Trying substitutions in a nanobody against orotate phosphoribosyltransferase

The target was orotate phosphoribosyltransferase from a Myxococcales bacterium: MSAKKELLDLLVERSFERRKVTLSSGRTSDFYIDCRQSTLSGRGHLLVGETMLAAIEAEEAERGRPFDAVAGAALGGCPLASAISLTAAQRGRELPALYVRKSAKDHGANKGVEGDAALDEHLSVVVVEDVVTSGQSAVAAIDRLLDAGHLPKAVFVLVDREEGGCEALEDQTGLEVRSVFKRSHFP

The starting nanobody was: QVQLQESGGGLVQPGGSLRLSCAASGDDFIYMDVGWYRQAPGHQRELVAVKIRFSSAEYTESVKGRFTISRDNARKMVYLQMNSLKPEDTAVYYCNARFRSRSRKRPDEYDYWGQGTQVTVSS

The site combined helical target residues, including the hydrophobic V139, I142 and L146 and the acidic D143 and D147, with loops around E121, L151 and L175. Residues are numbered sequentially along each chain, not by an antibody scheme. All structures and outcomes here were computed, and no binding was measured.

At the start, the binder's I30 and Y31 in CDR1 and F54 in CDR2 made hydrophobic contacts, while its R53 and R102 paired with the target's aspartates. Each trial changed the working design, the best one so far, and was compared with it.

In the first trial, I30V scored far below the starting design. The binder's isoleucine had rested against the target's L175, and with valine no reliable pose emerged. Valine is only one carbon smaller, so this contact may have depended on the longer reach.

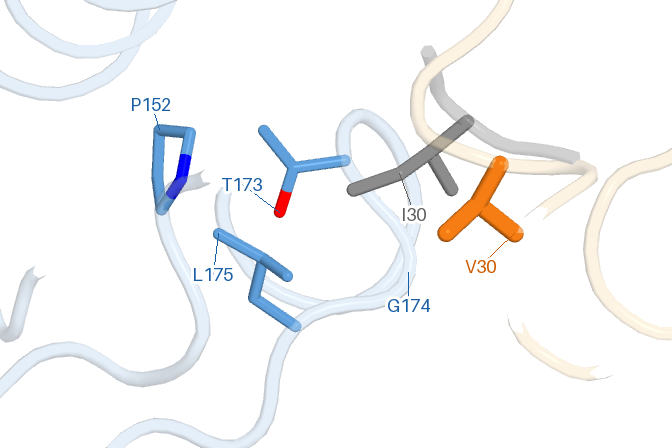
I30V near the target's G174 and L175, with the old side chain in gray, the new one in orange and target residues in blue. Throughout, dashed lines are the polar contacts of just the one model drawn; the discussion ignores those that don't recur across predictions.

R104I, in CDR3, left predicted binding about the same. The arginine had only grazed the target's E121, and isoleucine made no persistent contact, so there was apparently little to lose. The arginine stayed.

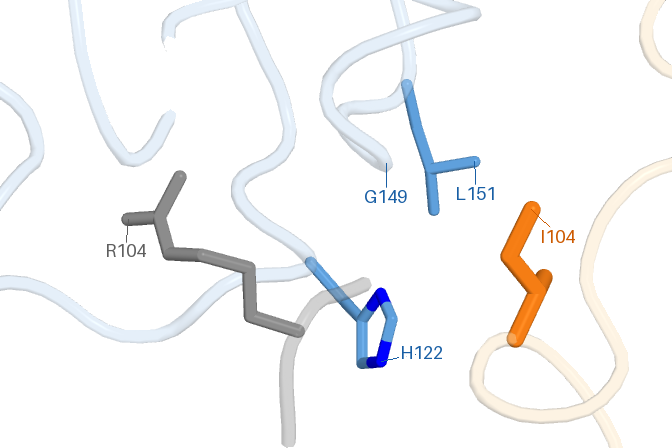
R104I, with the old binder laid onto the new pose, near the target's H122, G149 and L151.

Y31F was disfavored by the calculation. The binder's tyrosine had lain against the target's L146 and L151 and hydrogen bonded to the backbone of P152. Phenylalanine gave no dependable pose, perhaps because it kept the ring's bulk without the hydroxyl to anchor it.

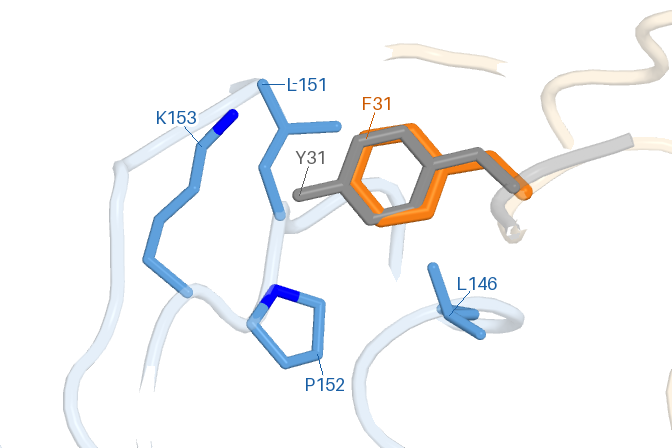
Y31F beside the target's L146, L151 and P152.

With R53V, the modelled interface deteriorated. The binder's arginine had formed salt bridges with the target's D143 and D147 while leaning on L146. A short, neutral valine cannot pair with carboxylates, which may explain why the complex could not be placed with confidence.

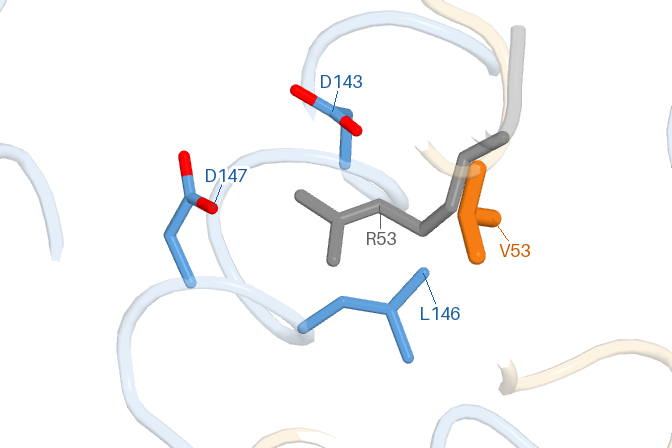
R53V beside the target's D143, L146 and D147.

I30P was expected to reduce affinity greatly. No trustworthy pose replaced the one in which the binder's I30 met the target's L175. Like valine, proline has less reach than isoleucine, and it may also have constrained the CDR1 backbone.

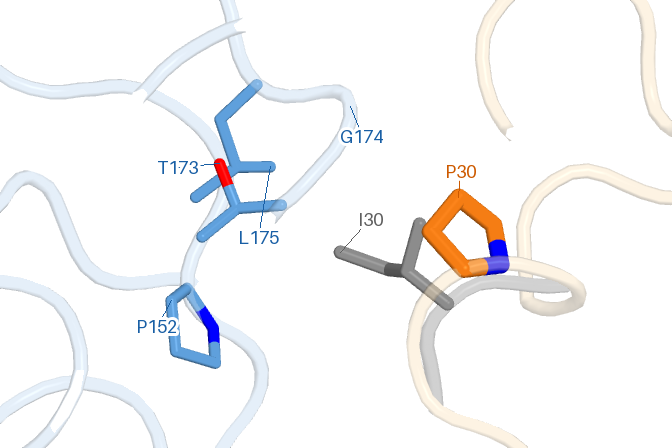
I30P near the target's T173, G174 and L175.

Y31V scored above the starting design and became the working design. Valine gave up the hydrogen bond to the target's P152 but stayed against L146 and L151. Elsewhere, the binder's D28 gained a salt bridge with K153, I30 reached L146, and F54 traded L146 for Q172, while R102 lost its salt bridge with D147. The hydrogen bond was therefore dispensable. Given the phenylalanine result, a compact hydrophobe may have let the loop settle in a way that a ring did not.

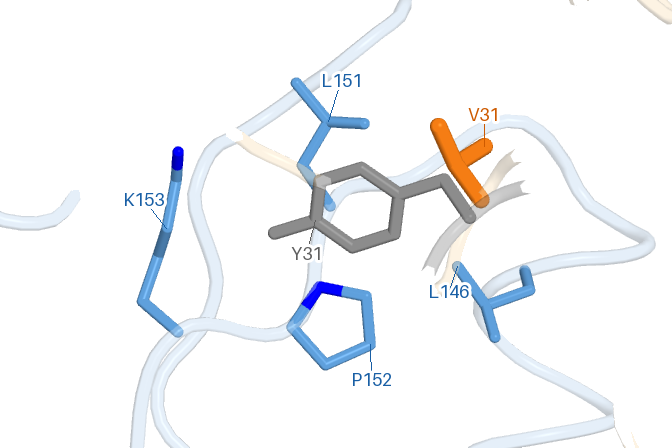
Y31V among the target's L146, L151, P152 and K153.

Predicted binding was far weaker with D28E. The binder's aspartate had paired with the target's K153, and glutamate yielded no reliable pose. Since the charge was unchanged, the extra methylene presumably fitted poorly.

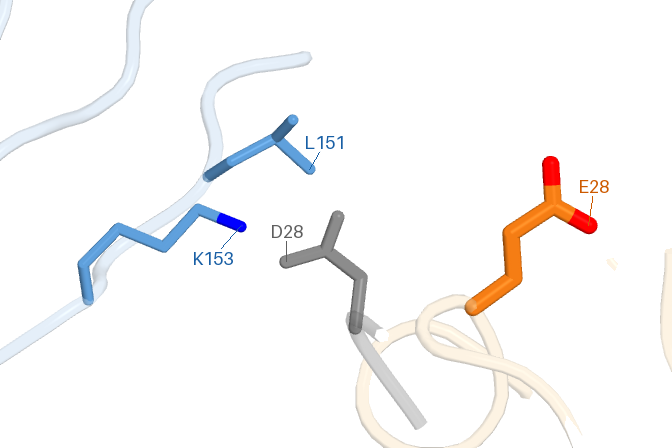
D28E near the target's L151 and K153.

I30A was strongly disfavored by the calculation. In the working design, the binder's isoleucine nestled against the target's L146 and T173, and with alanine the pose became uncertain. Valine, proline and alanine all offer less hydrophobic bulk, suggesting that this spot needed filling.

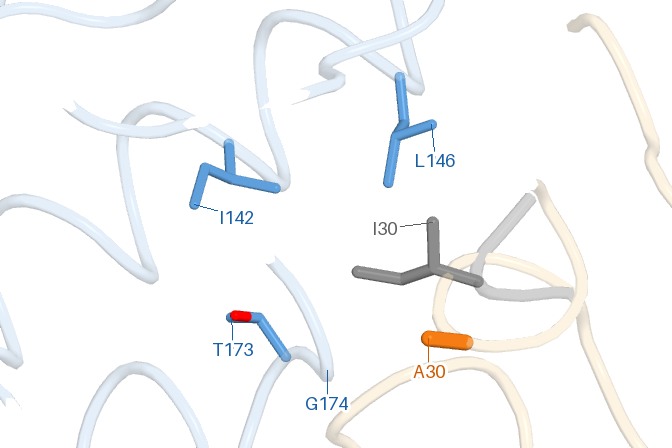
I30A near the target's I142, L146 and T173.

R53Y scored far below the working design. The binder's arginine had still bridged to the target's D143 and D147 and touched L146, whereas tyrosine produced no credible pose. With neither a small nor a large neutral residue tolerated, the positive charge or the long, flexible chain seemed to matter.

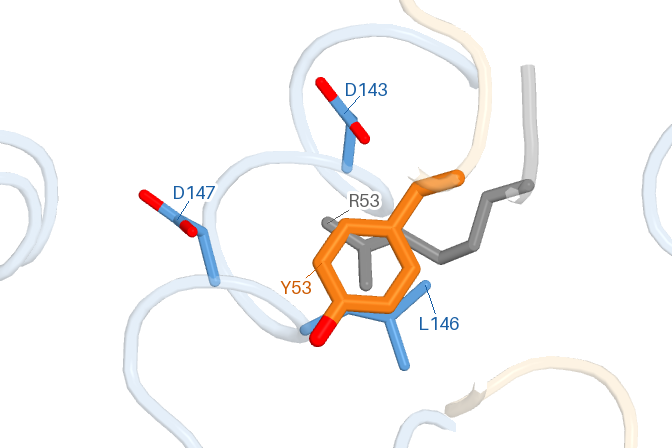
R53Y beside the target's D143, L146 and D147.

D27S was expected to reduce affinity. The binder's aspartate had only brushed the target's R65, and serine held no lasting contact. So faint a contact explains little, although a longer-range attraction between the charges may have been lost.

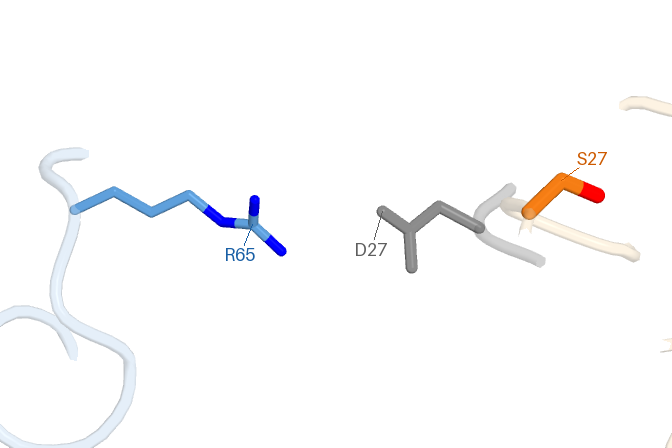
D27S near the target's R65.

The modelled interface deteriorated sharply with S103G. The binder's serine had sat against the target's E121, and glycine left the pose unresolved. Besides removing that contact, glycine may have made CDR3 too flexible.

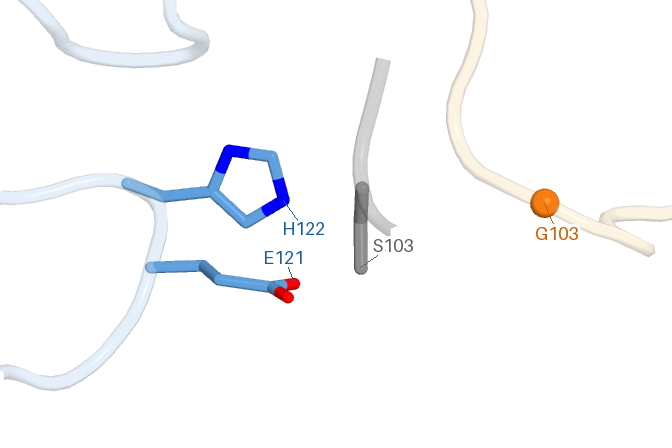
S103G, with the variant laid onto the earlier design's pose, near the target's E121 and H122.

S101R was favored by the calculation and joined Y31V in the working design. The binder's serine had hydrogen bonded to the target's H122. Arginine held H122 through its own backbone, hydrogen bonded to the backbone of D147 and lay against G149, so its length plausibly helped it span both stretches of the target.

The pose also shifted. The binder's D27 formed a salt bridge with the target's R65, and V31 added contacts with P152 and K153, while I30 left L146 and R53 lost its salt bridges with D143 and D147. The gain may have come from this rearrangement as much as from the new side chain.

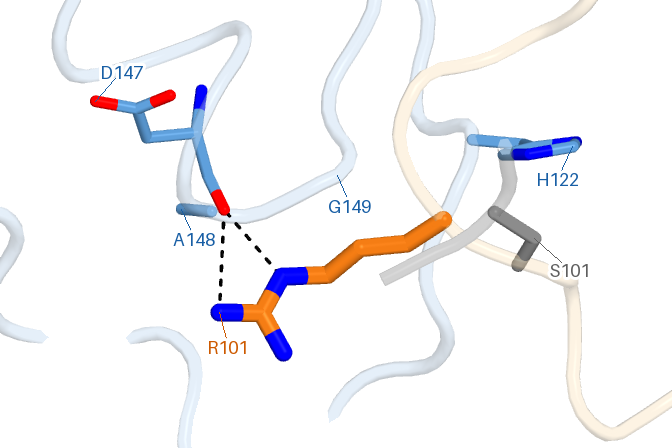
S101R among the target's H122, D147, A148 and G149.

Tried again on this new working design, D28E gave weaker predicted binding. This time glutamate kept the salt bridge with the target's K153, but the binder's V31 lost contact with that lysine. The longer acid may have disturbed the fit around it, which would also agree with the earlier result.

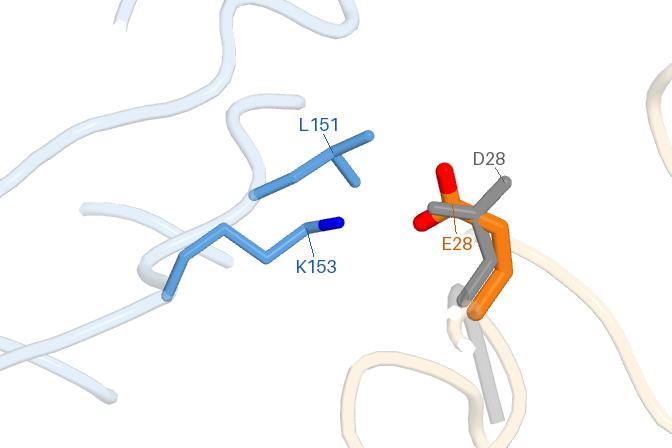
D28E in the design carrying R101, near the target's L151 and K153.

R106G scored below the working design. The binder's arginine had only skimmed the target's H122, and glycine made no consistent contact, yet the pose moved. The binder's I30 picked up L146 and T173, and R53 regained D143, but D27 lost R65 and V31 lost P152 and K153. The effect was probably indirect, perhaps through a looser CDR3.

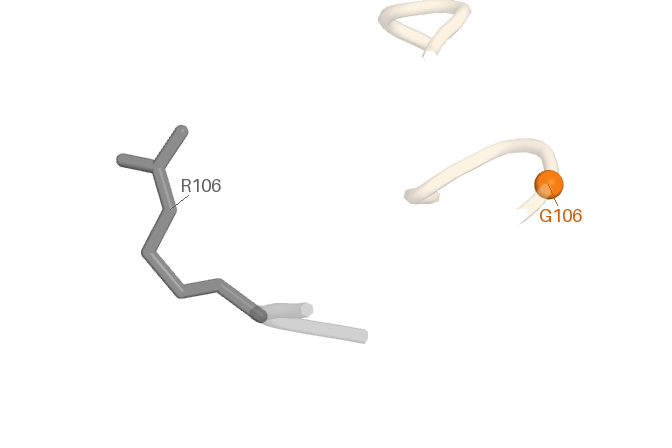
R106G, with the old binder laid onto the new pose and no target residue close enough to be drawn.

Predicted binding was much weaker with R100L. In the working design, it was the binder's R100 that formed salt bridges with the target's D143 and D147, while also lying against L146. Leucine kept no stable contact. The pose shifted, with R53 returning to both aspartates and I30 meeting T173, while D27 and V31 lost the same contacts as in the previous trial. R53 apparently could not make up for the missing arginine.

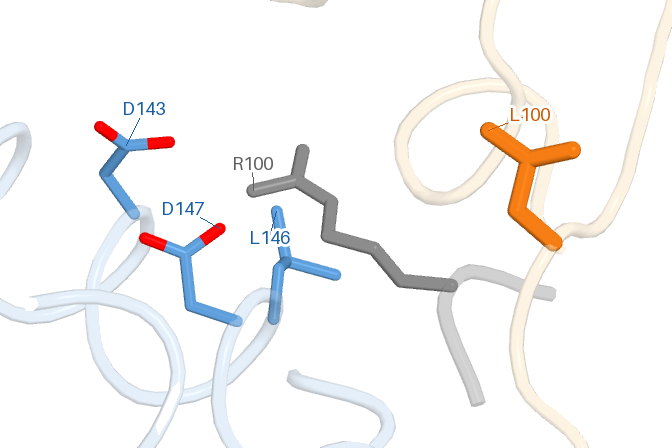
R100L near the target's D143, L146 and D147.

The best design overall was Y31V+S101R. It scored far above the start, although its predicted interface was only moderately confident.

Its sequence was: QVQLQESGGGLVQPGGSLRLSCAASGDDFIVMDVGWYRQAPGHQRELVAVKIRFSSAEYTESVKGRFTISRDNARKMVYLQMNSLKPEDTAVYYCNARFRRRSRKRPDEYDYWGQGTQVTVSS

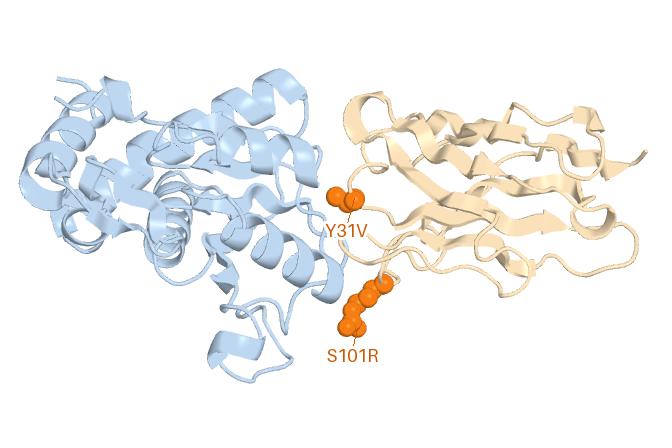
The whole final complex, with the target in pale blue, the binder in pale orange and the side chains changed by Y31V+S101R as orange spheres.

For this target, the predictions favored hydrophobic contacts flanked by well-placed charges. In the binder's CDR1, they preferred a full-sized isoleucine at 30, against the target's G174 and L175, and a compact valine at 31, against L146, L151, P152 and K153. Aspartates at 27 and 28 suited the target's R65 and K153. In CDR2, F54 covered the patch around the target's V139, I142 and L146, though it was never varied. Arginine was preferred at 53, where it finally touched L146 and hydrogen bonded to the backbone of T173.

In CDR3, the predictions favored arginine at 100 for the target's D143 and D147, and arginine at 101 between H122 and D147. The binder's F99 lay against H122 and L151, and S103, R104 and K105 engaged the acidic loop around D120. R104 ended up salt bridging to D120 and E121, so its earlier tolerance of isoleucine may not carry over. The calculations argued against shrinking I30, an aromatic ring at 31, lengthening D28, removing the charge at 27, 53 or 100, and placing glycine at 103 or 106.